# Shaping a nanobody against a uracil-DNA glycosylase-like protein

A surface that mixes charged loops with nonpolar patches poses a chemical problem: a binder must cover the greasy parts while replacing the hydrogen bonds that polar groups make with water. The site considered here, on a uracil-DNA glycosylase-like domain-containing protein from Bacteroidota, is such a surface. All structures and binding outcomes below are computed predictions, not laboratory measurements.

Target sequence: MRKIAFDPIVNKDCKVLILGTMPSEESLRKQERYGHKSNQFWRIIFTLFGEELPDSYKEKSDFLIKKNIAIWDVLESCEGKGSLDSSIKNEKPNNFKKFFKEYPQIEHIFFTSKKAEEFYKKYVGFDTKKKFITLPSPSSANARMTLDQKIEQWKILAEIVNSY

Starting nanobody: QVQLVESGGGLVQPGGSLRLSCAASGFPFGLFTMYWVRQPPGKGLEWVSGITGTGSYQIYADSVEGRFTIIRDNDKKMVYLQMTSLKTEDTAVYYCAKGRGGGDVGSYDYEGQGTQVTVSS

Co-folded model of the target and the binder:
Amino acid sequence: MRKIAFDPIVNKDCKVLILGTMPSEESLRKQERYGHKSNQFWRIIFTLFGEELPDSYKEKSDFLIKKNIAIWDVLESCEGKGSLDSSIKNEKPNNFKKFFKEYPQIEHIFFTSKKAEEFYKKYVGFDTKKKFITLPSPSSANARMTLDQKIEQWKILAEIVNSY
Amino acid sequence: QVQLVESGGGLVQPGGSLRLSCAASGFPFGLFTMYWVRQPPGKGLEWVSGITGTGSYQIYADSVEGRFTIIRDNDKKMVYLQMTSLKTEDTAVYYCAKGRGGGDVGSYDYEGQGTQVTVSS
Repeated sequence: MRKIAFDPIVNKDCKVLILGTMPSEESLRKQERYGHKSNQFWRIIFTLFGEELPDSYKEKSDFLIKKNIAIWDVLESCEGKGSLDSSIKNEKPNNFKKFFKEYPQIEHIFFTSKKAEEFYKKYVGFDTKKKFITLPSPSSANARMTLDQKIEQWKILAEIVNSY
Repeated sequence: QVQLVESGGGLVQPGGSLRLSCAASGFPFGLFTMYWVRQPPGKGLEWVSGITGTGSYQIYADSVEGRFTIIRDNDKKMVYLQMTSLKTEDTAVYYCAKGRGGGDVGSYDYEGQGTQVTVSS
């Protein structure tokens, strides 16, 4: 079954971009990025900035914009079974050439998984003028790392955001 | 400011054809999913079709699949809906809509003023 990713959340003030591979099926059903209740993405983000995690998705997404953080996915669409990145096939990337033409001020790109980095390298390639950092997956399926270990690795995101 | 301006509606007989146009401005058009939605007389909005930002993938409601074609031109910032084999149940005000960051089919933020399509003998 073909899946269509979400449109970007971004504005001219954004300084960094967070990229996943593709929304999970649960996220697509909820119409919310990182919408699976066991996914730790939002808890990590709000912990990094010392804020309480709100209940509403609108408040969560507005917070990213308030912190000048854009969010998107590497793939525009793909086919795949379930929520596993390993099942992705017939993938089509988003148009990052046009995105960075429109938002040239974004110089730091954070991948939320190794697979996102791999697809980006394959279809887009790494621009030497930008910095690319791959963060450990915020999924609870990443059982090798505790939440605190993930937060420690994600601190670089907040450090870069706060340096602006 | 986001603006969506629909045109091309009219009166047509069953089995006829019509092409709707939507001129878009005020946002990076080629990065966003675009939709057609419609409001039949006395009813709520129903989703009709969508097309991804690059135009690489199109999706249709079951009721129009095989009869309608969604097209975009990113250079001209235009979305089209080519309608064929029109039926009386296709009578509606048709709206162009921009995708919002939260969803797939049926997730949209902005609607234009709409264009009336009337299918009647």

Numbering runs sequentially along each chain, and residues belong to the nanobody unless marked as the target's. Each mutant is compared with the parent sequence, meaning the best design so far.

## The loops around target E76 and D7

T54 in CDR2 hydrogen-bonds to target E76, while Y57 lies against target R2 and I4. What does T54→R + Y57→G do?

Predicted binding is about the same, so the parent sequence stays. R54 forms a salt bridge with target E76, G57 has no lasting contact, and the nanobody shifts, bringing R100 near the like-charged target K58. Gains and losses may cancel.

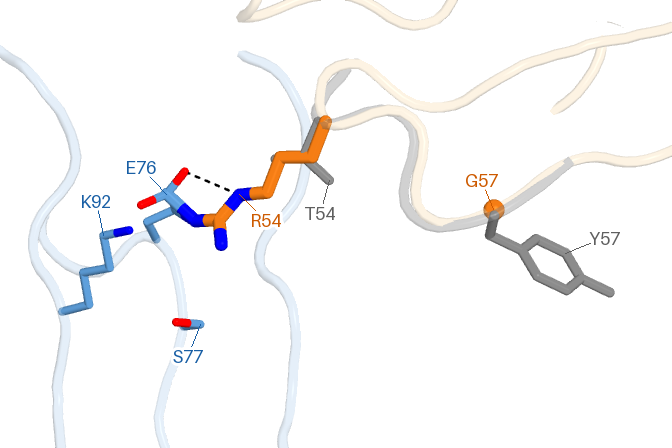
T54→R + Y57→G near target E76, S77 and K92, with old side chains gray, new ones orange and target residues blue. Only one of the repeated predictions is pictured each time, with dashes for its possible hydrogen bonds; the discussion ignores those that don't recur across predictions.

F32 in CDR1 rests on target D7 and P8, and T54 engages target E76. How does F32→L + T54→N fare?

This mutant is predicted to bind worse and has no reliable placement. Losing either the aromatic ring or threonine's hydrogen-bond geometry could be responsible.

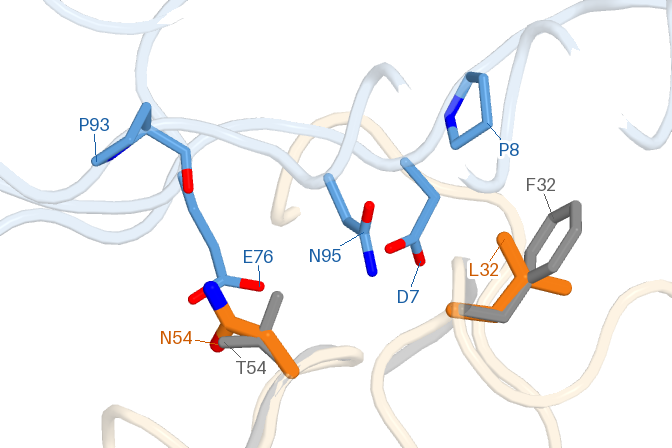
F32→L + T54→N overlaid on the earlier pose, near target D7, P8 and E76.

G101, in a glycine-rich loop, only grazes target F6, D7, I9 and R33. What if it changes along with the contact to target E76, in T54→R + G101→A?

Predicted binding is worse, and the arrangement is uncertain. R54 is tolerated alongside G57, which casts suspicion on alanine, but neither change is tested alone.

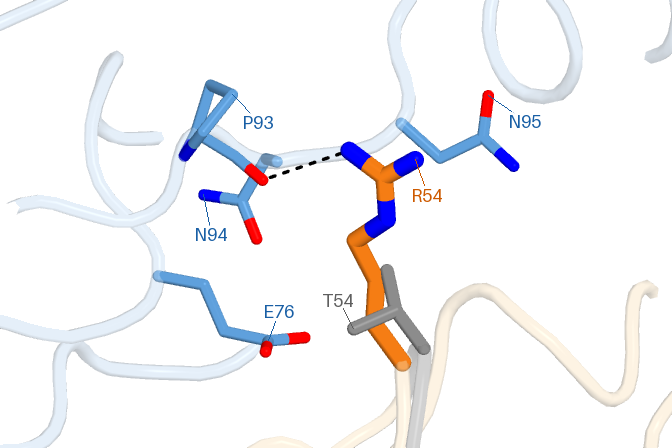
T54→R beside target E76, P93, N94 and N95.

T52 touches target I4 and hydrogen-bonds to target E76, whereas G101 makes little contact. What follows from T52→H + G101→E?

The pair is predicted to bind worse, with no dependable contacts to inspect. Histidine may be too large for threonine's place, or glutamate may be repelled by target D7.

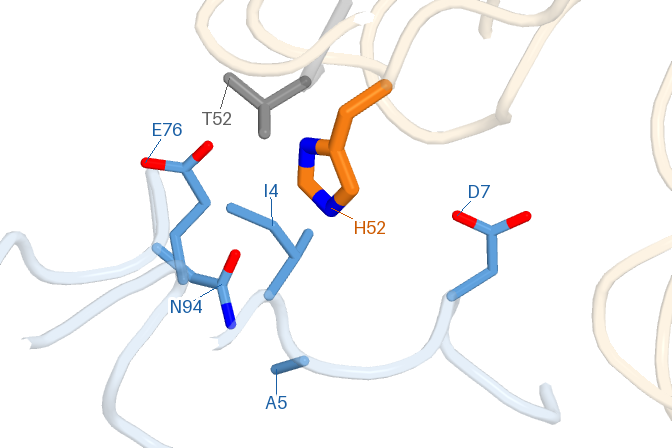
T52→H among target I4, D7 and E76.

How about F32→E + T52→H, replacing the ring on target D7 and P8 and the threonine on target I4 and E76?

It is predicted to bind worse, and its position is unresolved. An acid beside target D7 is plausibly unfavorable, though histidine, now common to two poorer mutants, is also suspect.

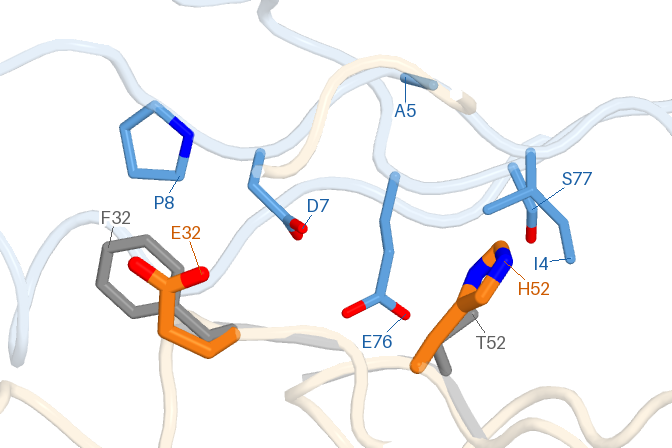
F32→E + T52→H overlaid on the earlier pose, near target I4, D7, P8 and E76.

T54 hydrogen-bonds to target E76, and D104 has a backbone hydrogen bond with target Q31. What is the effect of T54→V + D104→E?

The prediction is worse binding, without a trustworthy geometry. Valine matches threonine's shape but lacks its hydroxyl, a likely cost beside target E76. The longer acid at 104 may also contribute.

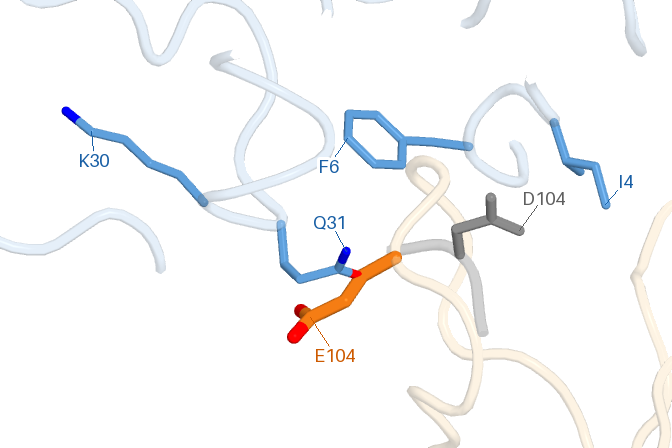
D104→E overlaid on the earlier pose, near target I4, F6 and Q31.

## CDR1 and its neighboring loops

L31 lies against K98 and F99 in a target helix, and Y57 against target R2 and I4. What happens with L31→V + Y57→T?

This mutant is predicted to bind better and becomes the parent sequence. V31 nestles against target P8, W72 and F99. T57 keeps tyrosine's packing partners and adds hydrogen bonds to target R2 and S77. The shorter polar side chain may fit there better, although the two changes are not separated.

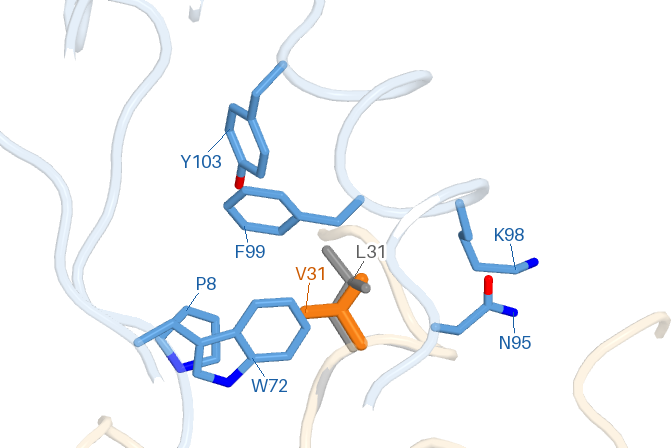
L31→V among target P8, W72, K98 and F99.

P28 now rests against target E102 and Y103, while G99 in CDR3 brushes target D7. Where does P28→K + G99→Y lead?

It is predicted to bind far worse and cannot be placed reliably. Lysine might seem to suit target E102, but proline's rigidity may matter more. Tyrosine could also crowd CDR3.

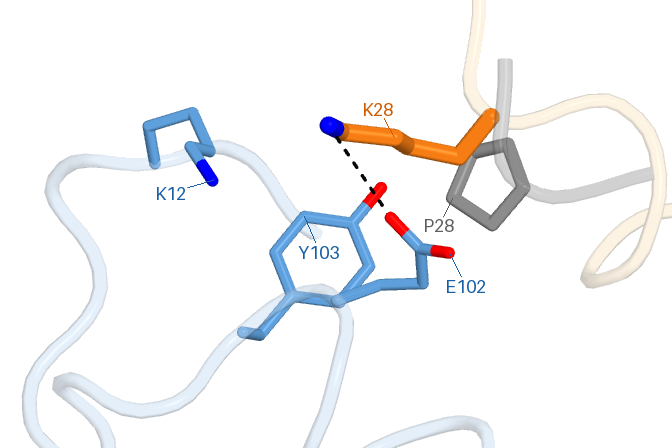
P28→K near target K12, E102 and Y103.

What does F32→Y alone do, adding a hydroxyl to the ring that covers target D7 and P8?

Predicted binding is essentially unchanged, and F32 stays. Tyrosine covers the same residues, suggesting that the ring does the work.

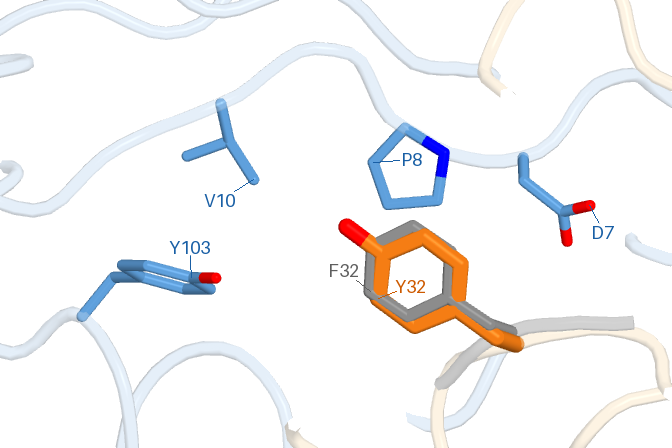
F32→Y beside target D7 and P8.

G102 lightly touches target F6, Q31 and Y57, and P28 meets target E102 and Y103. How does P28→K + G102→H compare?

The mutant is predicted to bind far worse, with no clear binding arrangement. Both mutants carrying K28 suffer badly, which points toward that change without clearing its partners.

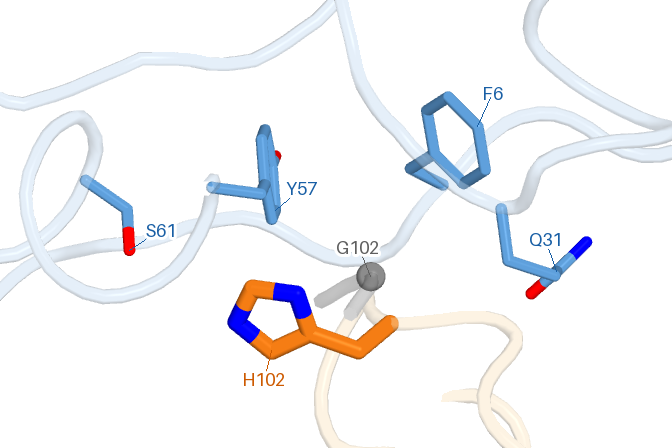
G102→H overlaid on the earlier pose, near target F6, Q31 and Y57.

## The glycine-rich loop and target D7

In the current parent sequence, G101 makes a backbone hydrogen bond to target R33. What comes of G101→Y?

It is predicted to bind worse. Y101 trades that bond for packing against target V10, while G103, D104 and V105 gain contacts with target D7, F6 and I4, respectively. The contacts alone do not explain the decline, though the large ring may strain the loop.

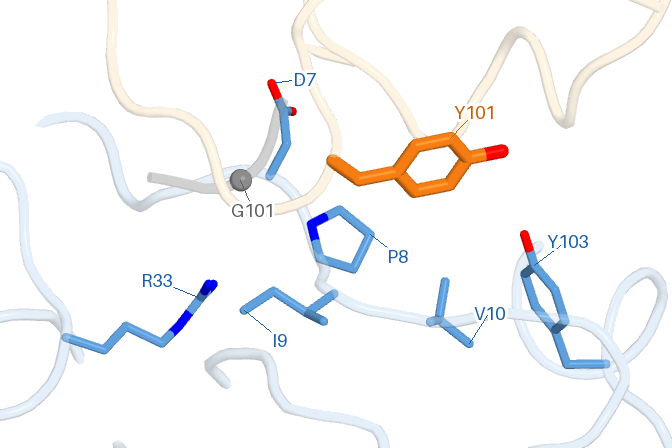
G101→Y near target D7, V10 and R33.

D104 now only skims target Q31. What happens when D104→G removes its side chain?

The mutant is predicted to bind far better and is carried forward. G104 makes a backbone hydrogen bond to target Q31. Main-chain hydrogen bonds also form from G102 to the backbone of target D7 and P8, and from G103 to that of target D7. Added flexibility or lost negative charge probably lets the loop settle closer, so a change can act through its neighbors.

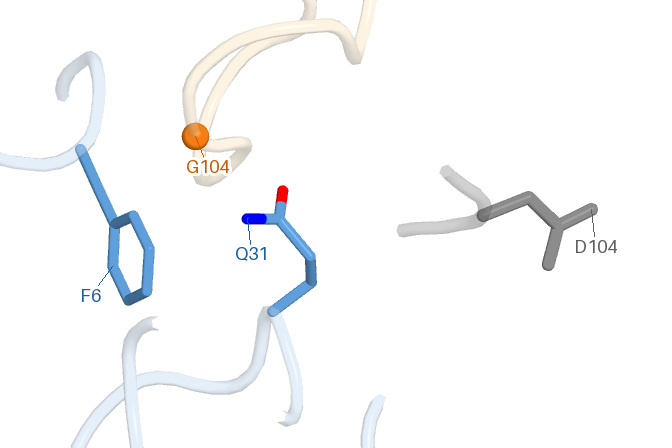
D104→G near target F6 and Q31, with the old nanobody overlaid on the new pose.

V31 contacts target P8, W72 and F99, while G101 now grazes target D7, P8 and I9. What results from V31→L + G101→P?

This pair is predicted to bind better and becomes the parent sequence. L31 returns to target K98 and F99, and P101 makes the same faint contacts as glycine. Proline may steady the loop's bound shape, but leucine could equally contribute.

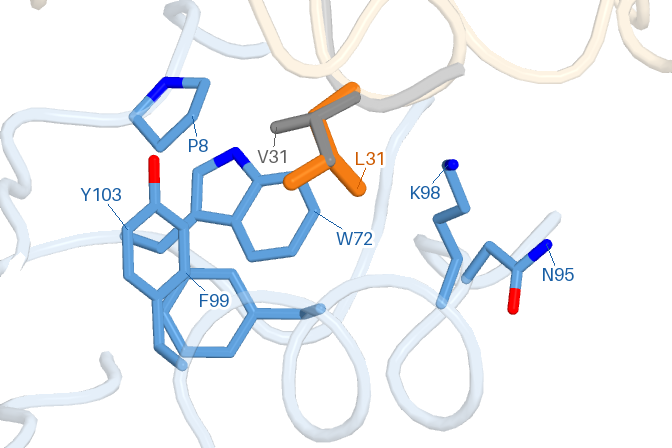
V31→L among target P8, W72, K98 and F99.

G103 pairs its backbone with that of target D7. How does G103→H affect the interface?

Predicted binding stays about level, so glycine is kept. H103 preserves the bond and leans on target Y57. G102 gains a hydrogen bond to target Y57 but loses its bond to target P8, apparently an even exchange.

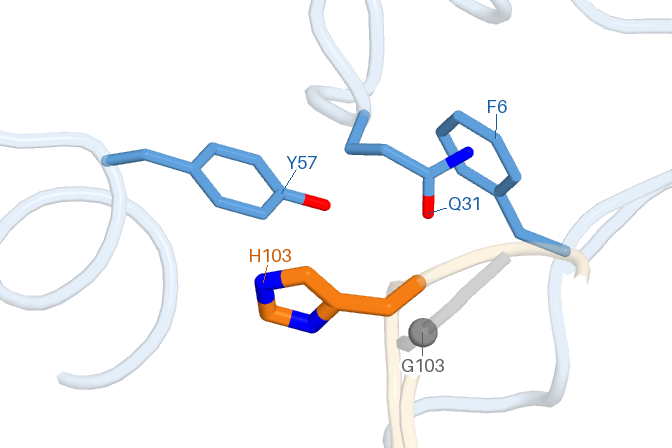
G103→H near target F6, Q31 and Y57.

T33 in CDR1 hydrogen-bonds to target D7 through both backbone and side chain. What does T33→E do?

It is predicted to bind worse. E33 keeps the backbone bond and presses against target D7, but the hydroxyl's bond is gone and two negative charges sit together, probably repelling each other.

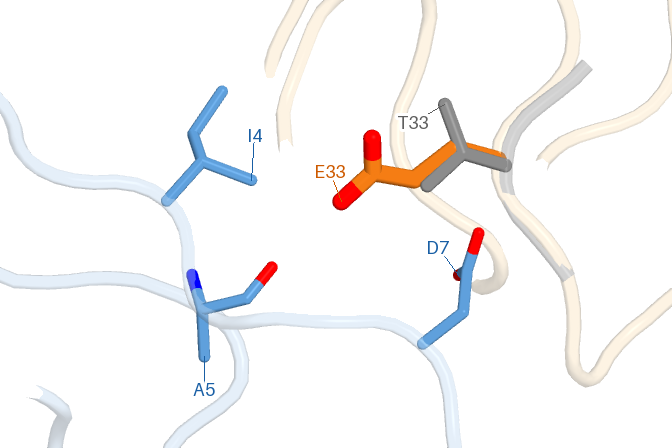
T33→E beside target I4, A5 and D7.

## The whole interface

The best design differs from the start by Y57→T + G101→P + D104→G and is predicted to bind far better.

Final nanobody: QVQLVESGGGLVQPGGSLRLSCAASGFPFGLFTMYWVRQPPGKGLEWVSGITGTGSTQIYADSVEGRFTIIRDNDKKMVYLQMTSLKTEDTAVYYCAKGRPGGGVGSYDYEGQGTQVTVSS

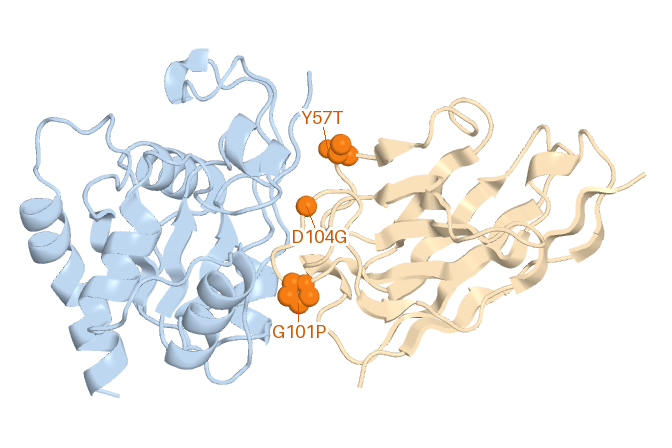
The final complex, with the target pale blue, the nanobody pale orange and side chains that differ from the start as orange spheres.

The predictions favor small hydroxyl-bearing side chains at the target's polar loops: T33 for target D7, T52, T54 and S56 for target E76, and T57 for target R2 and S77. Packing comes from P28 against target E102 and Y103, an aliphatic residue at 31 against target F99, an aromatic ring at 32 over target D7 and P8, and I59 and V105 against target I4.

They also favor a loop at 102–104 that binds through its backbone, with glycine at 104 giving the clearest gain and proline accepted at 101. They disfavor an acid at 33 or 104 and tyrosine at 101. Lysine at 28, histidine at 52 and nonaromatic residues at 32 also look risky, though that evidence comes only from paired changes.